The target is large ribosomal subunit protein bL21, with the sequence: MSKYAIIETGGKQYRVEEGQPVITERLPDSQAGSKVAFDRVLVIGAEGKTKIGQPYVKGAKVSGTVAAEFKGEKIKVFKYKRKTRQARRRGHRQIYTKTLIQEIRG

The starting binder is a nanobody, numbered sequentially along its chain: QWQLVESGGGLVQAGGSLRLSCTASGFTLSSYFAGWYRQTAGNEREWVAFIFVTGFTVYADSVKGRFTISRDNAKNTVYLQMNSLKPEDTAVYYCAAWPAYGPDDYHWGQGTPVTVSS

All structures, and every judgement that binding rises, falls or holds, are computed rather than measured.

The first step gives the binder lysine in place of Phe50, in CDR2, and tyrosine in place of Asp104, in CDR3. Phe50 rests against target Gly19 and Leu100, while Asp104 forms a salt bridge with target Lys98. Against the starting design, the initial reference, the variant loses heavily on predicted affinity. It has no reliable pose, so burial of a charge at a nonpolar contact is only one possible cause.

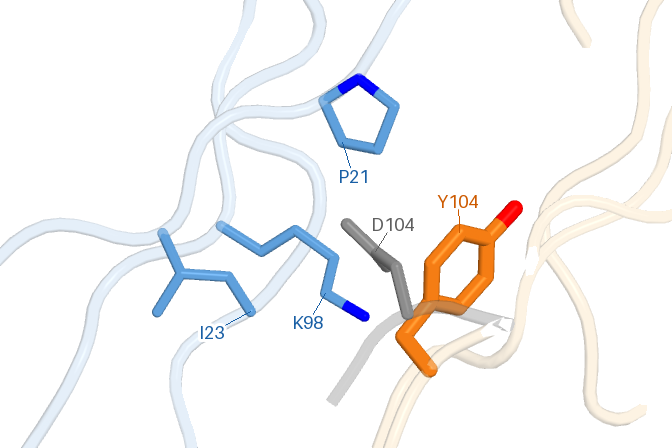
Tyrosine (orange) in place of Asp104 (gray), laid onto the earlier design's pose, with target Pro21, Ile23 and Lys98 (blue). Throughout, dashed lines are the polar contacts of just the one model drawn; the text counts only contacts that most of the models share.

The second step combines histidine in place of Phe50 with phenylalanine in place of Gly102, a CDR3 residue whose backbone hydrogen-bonds to target Lys98. The computed verdict is much worsened binding. The binder cannot be placed with confidence, perhaps because histidine is too polar beside target Leu100, or because the new phenyl ring disturbs CDR3.

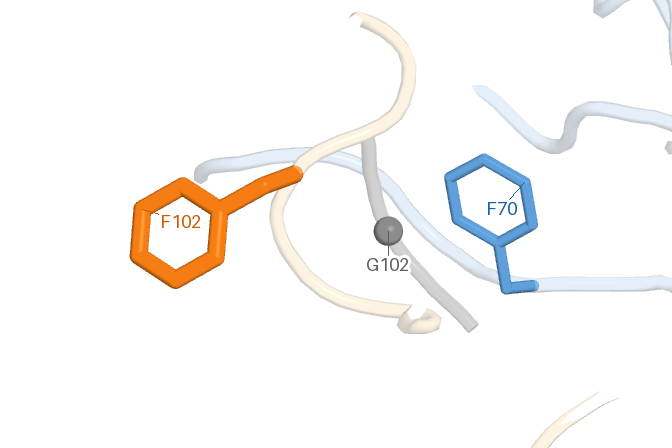
Phenylalanine in place of Gly102, laid onto the earlier design's pose, with target Phe70.

Next come alanine in place of Gly102 and tyrosine in place of Trp98, which reaches from CDR3 to target Gln20 and Pro21. Modelling suggests essentially unchanged binding, and the reference stays. Tyrosine keeps the proline contact and alanine the backbone bond, which may be enough to preserve the fit. Elsewhere, binder Pro103 gains contact with target Phe70, and the Asp104 salt bridge disappears.

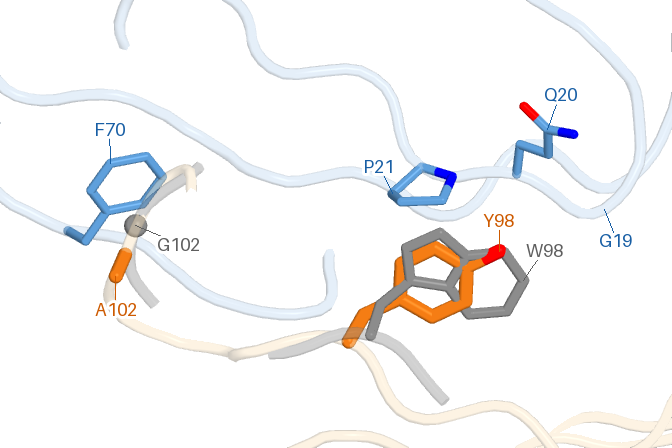
Tyrosine in place of Trp98 and alanine in place of Gly102, with target Gly19, Gln20, Pro21 and Phe70.

The fourth step makes a single mutation, phenylalanine in place of Asp104, the charged partner of target Lys98. This is predicted to make the nanobody bind far worse, with no dependable pose. Since the previous variant loses the salt bridge without evident cost, the likelier problem is a bulky aromatic group where a small polar one stood.

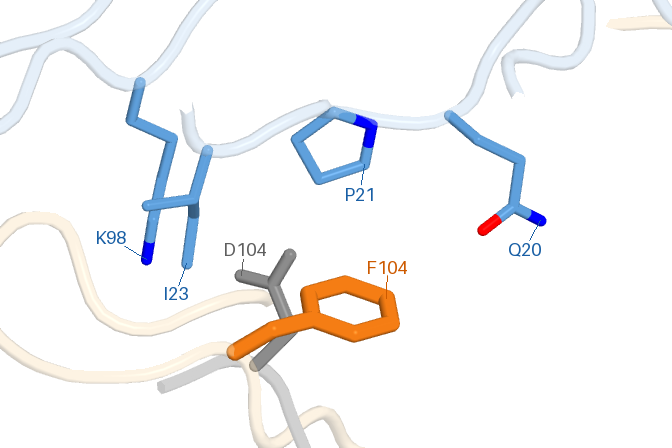
Phenylalanine in place of Asp104, with target Gln20, Pro21, Ile23 and Lys98.

In CDR2, the fifth step puts tyrosine in place of Phe52 and histidine in place of Phe56. Phe52 lies against target Thr65, Ala67 and Leu100, and Phe56 against target Gly33 and Thr65. For this pair, predicted binding is much lower. No trustworthy complex emerges; both rings become more polar, which may suit this largely nonpolar patch poorly.

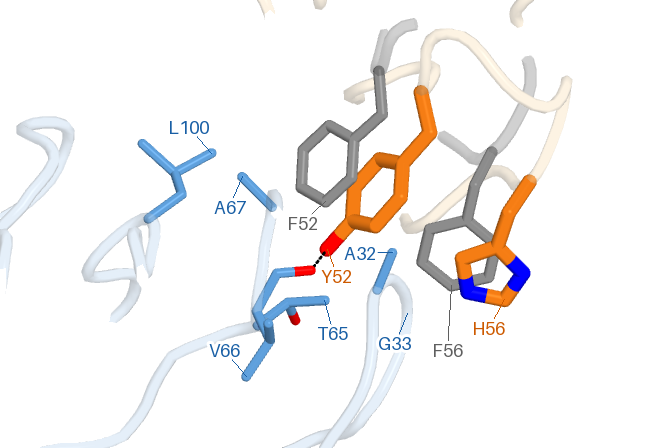
Tyrosine in place of Phe52 and histidine in place of Phe56, with target Gly33, Thr65, Ala67 and Leu100.

The sixth step introduces leucine in place of Trp98, the ring on target Gln20 and Pro21, and isoleucine in place of Gly102, the backbone partner of target Lys98. The variant falls far behind the reference in predicted affinity, and its position is uncertain. Given that tyrosine and alanine are tolerated here, the loss of an aromatic face, a branched side chain straining the loop, or both may be responsible.

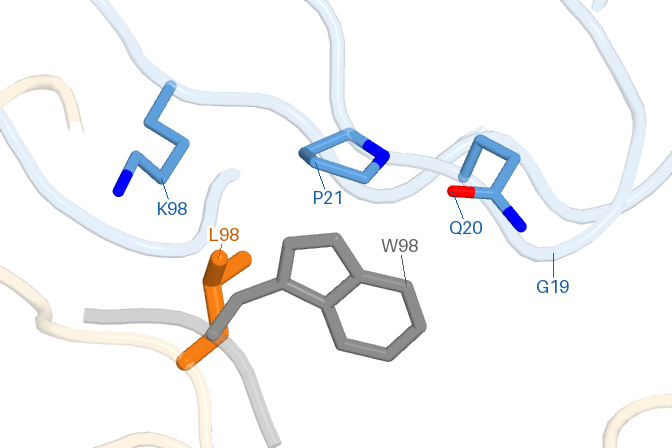
Leucine in place of Trp98, with target Gly19, Gln20, Pro21 and Lys98.

The seventh step puts asparagine in place of both Thr54 and Pro99. Thr54, in CDR2, has no lasting target contact, while Pro99, in CDR3, bonds through its backbone to target Lys98. The computed verdict is improved binding, and this variant becomes the reference. Asn54 grazes target Ala32 and Asn99 keeps the backbone bond, while binder Tyr101 leaves target Phe70 and the Asp104 salt bridge is lost. These contacts do not explain the gain, and neither mutation can be credited alone.

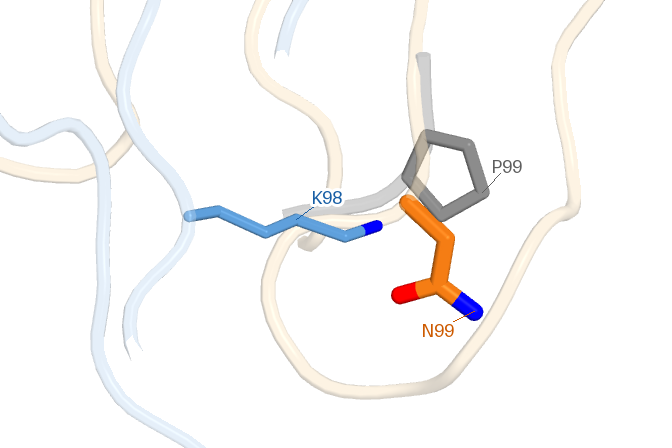
Asparagine in place of Pro99, with target Lys98.

On this background, the eighth step tries tyrosine in place of Phe52 and tryptophan in place of Phe56, the two binder rings that share target Thr65. Modelling suggests far poorer binding and yields no credible pose. Tyrosine at position 52 is common to this step and the fifth, so its hydroxyl may fit badly near target Ala67 and Leu100, although it is never tested alone.

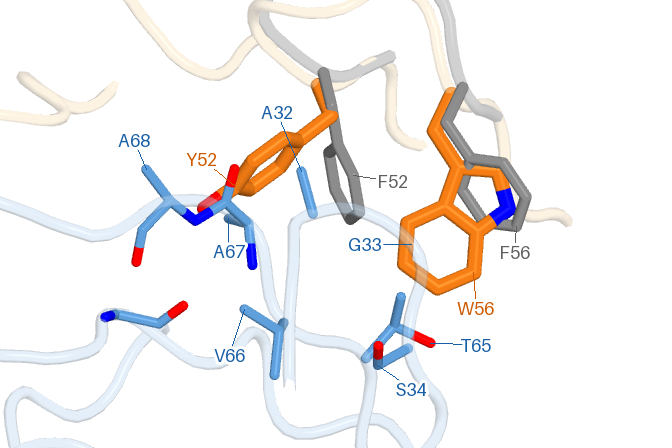
Tyrosine in place of Phe52 and tryptophan in place of Phe56, laid onto the earlier design's pose, with target Gly33, Thr65 and Ala67.

The ninth step pairs lysine in place of Phe50 with isoleucine in place of Trp98. In the reference, these binder rings touch target Leu100 and Pro21, respectively. The mutations are expected to make the nanobody bind much worse. New contacts cannot be assigned, but removing two aromatic surfaces and adding a charge plausibly undermines the hydrophobic packing.

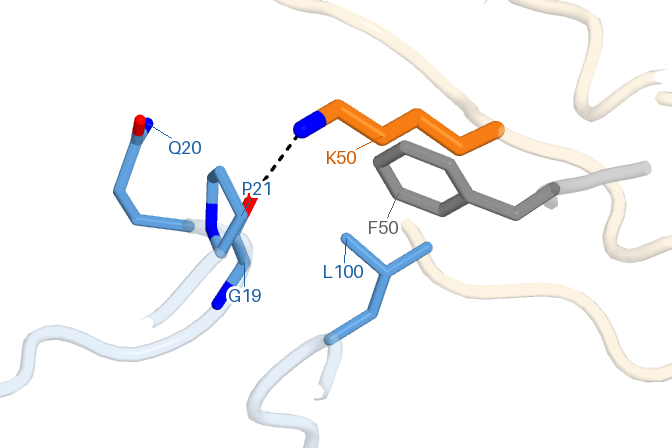
Lysine in place of Phe50, with target Gly19, Gln20, Pro21 and Leu100.

The tenth step restores threonine in place of Asn54, which brushes target Ala32, and puts histidine in place of Trp98, over target Pro21. For this combination, predicted binding is lower. Thr54 makes no persistent contact, His98 still meets the proline, and binder Glu44 loses a hydrogen bond to the backbone of target Met1. A smaller, more polar ring may cover the proline less well, though the reversion could also contribute.

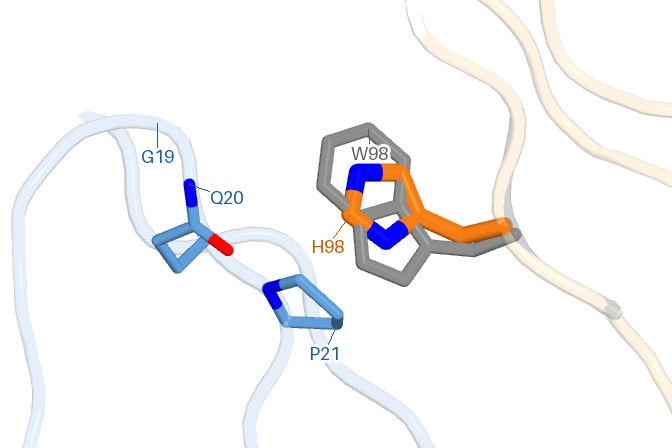
Histidine in place of Trp98, with target Gly19, Gln20 and Pro21.

The eleventh step puts phenylalanine in place of Pro103, a CDR3 residue resting on target Phe70. Against the reference, the variant wins on predicted affinity and is carried forward. Phe103 keeps that contact and also reaches target Ile23 and Tyr96. The gain belongs to this mutation alone, probably because the larger side chain covers more of a hydrophobic patch.

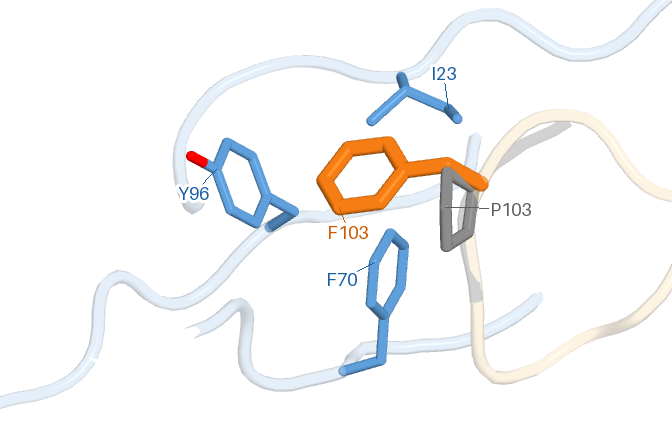
Phenylalanine in place of Pro103, with target Ile23, Phe70 and Tyr96.

The twelfth step introduces aspartate in place of Ser30, a CDR1 residue with no regular partner on the target. The computed verdict is steady binding, and the mutation is not retained. Aspartate finds no partner either, so its charge presumably lies too far away to matter.

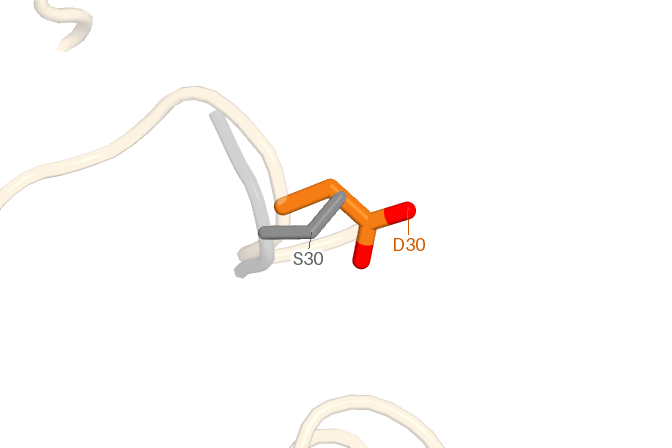
Aspartate in place of Ser30, with no target residue near enough to be drawn.

The thirteenth step combines serine in place of Asn54, at the edge of target Ala32, with phenylalanine in place of Tyr101, a CDR3 residue that touches target Phe70 in the current reference. Modelling suggests poorer binding. Ser54 has no stable contact, and Phe101 lies against target Ala68 instead. This step and the tenth both remove Asn54, which hints that it contributes, but the missing tyrosine hydroxyl could equally matter here.

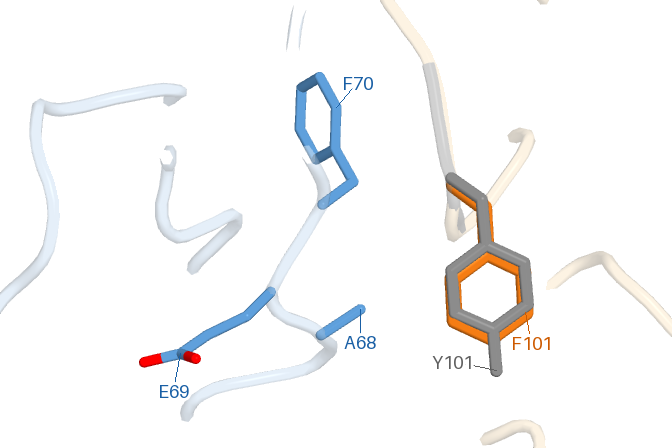
Phenylalanine in place of Tyr101, with target Ala68, Glu69 and Phe70.

The fourteenth step isolates alanine in place of Gly102, whose backbone bonds to target Lys98. The nanobody is predicted to bind about as before, and the reference keeps glycine. The bond persists, suggesting that the loop has room for a methyl group but gains nothing from it.

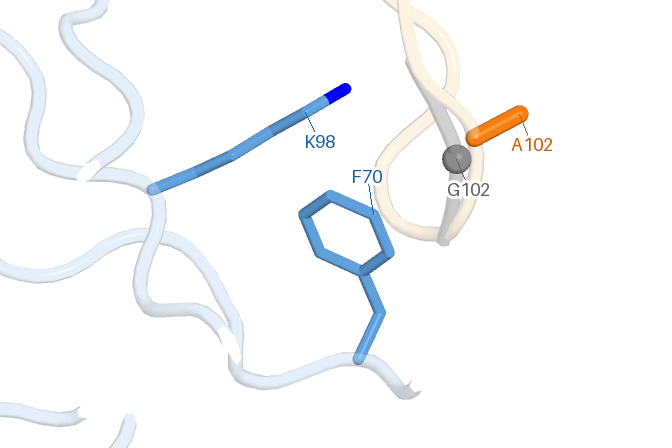
Alanine in place of Gly102, with target Phe70 and Lys98.

The fifteenth step puts serine in place of Phe56, which contacts target Gly33 and Thr65, and isoleucine in place of Phe103, which contacts target Ile23, Phe70 and Tyr96. For this pair, predicted binding is higher, and both mutations enter the reference. Ser56 has no consistent contact, Ile103 retains target Ile23 and Phe70, and binder Val58 newly meets target Gln102. The contacts offer no clear explanation; CDR2 may settle better without the ring, or isoleucine may fit its patch more snugly.

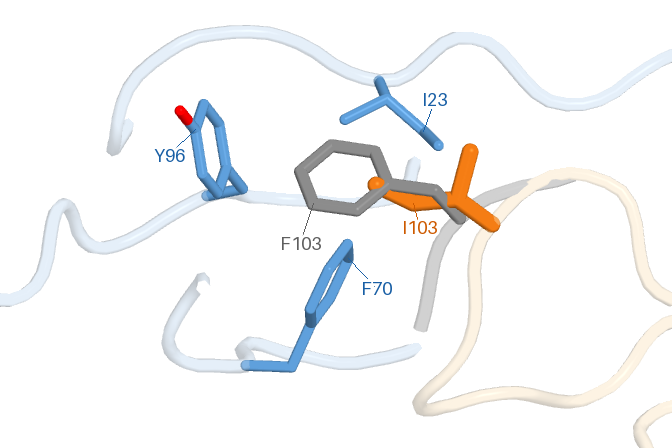
Isoleucine in place of Phe103, with target Ile23, Phe70 and Tyr96.

The sixteenth step introduces proline in place of Phe50, beside target Gly19 and Leu100, and tryptophan in place of Phe52, beside target Thr65, Ala67 and Leu100. Against the reference, the variant loses by a wide margin on predicted affinity. Its placement is unreliable; proline may distort the binder's strand, and tryptophan may be too large for the site.

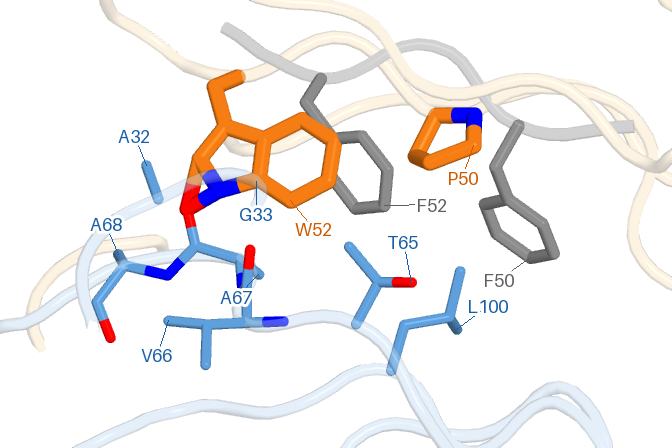
Tryptophan in place of Phe52 and proline in place of Phe50, with target Thr65, Ala67 and Leu100.

The best design overall comes from the fifteenth step, with asparagine in place of Thr54 and Pro99, serine in place of Phe56, and isoleucine in place of Pro103. It is predicted to bind far better than the start, through a confidently modelled interface. Its sequence is: QWQLVESGGGLVQAGGSLRLSCTASGFTLSSYFAGWYRQTAGNEREWVAFIFVNGSTVYADSVKGRFTISRDNAKNTVYLQMNSLKPEDTAVYYCAAWNAYGIDDYHWGQGTPVTVSS

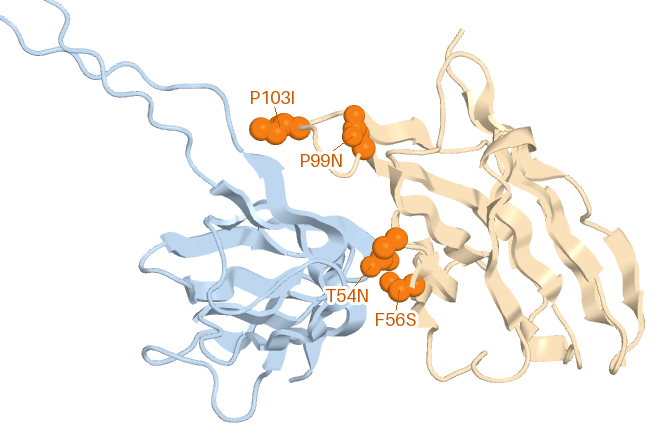
The final complex, with the target pale blue, the binder pale orange and the side chains that differ from the start as orange spheres.

The predictions favor a binder that lays aromatic side chains across the target's strands. Binder Phe50 and Phe52 share target Leu100, Phe33 meets target Pro21, Ala67 and Lys98, and Trp98 covers target Pro21, where tyrosine also appears acceptable. The framework, untested here, adds hydrogen bonds from Tyr37 to target Gly19, from Trp47 to target Gln102, and from Glu44 to target Met1 and Ser2.

In CDR3, the predictions favor a hydrophobic side chain, phenylalanine or isoleucine, at position 103 against target Ile23 and Phe70, with Tyr101 alongside. Binder positions 99 and 102 hold target Lys98 through their backbones, and the latter is best kept as glycine or alanine. The asparagines at binder positions 54 and 99 are favored as a pair, whereas neither the Phe56 ring nor the Asp104 salt bridge appears essential. The predictions argue against an aromatic residue at binder position 104 and, on the evidence of paired mutations only, against replacing Phe50 or Phe52, putting an aliphatic residue or histidine at 98, or placing a bulky side chain at 102.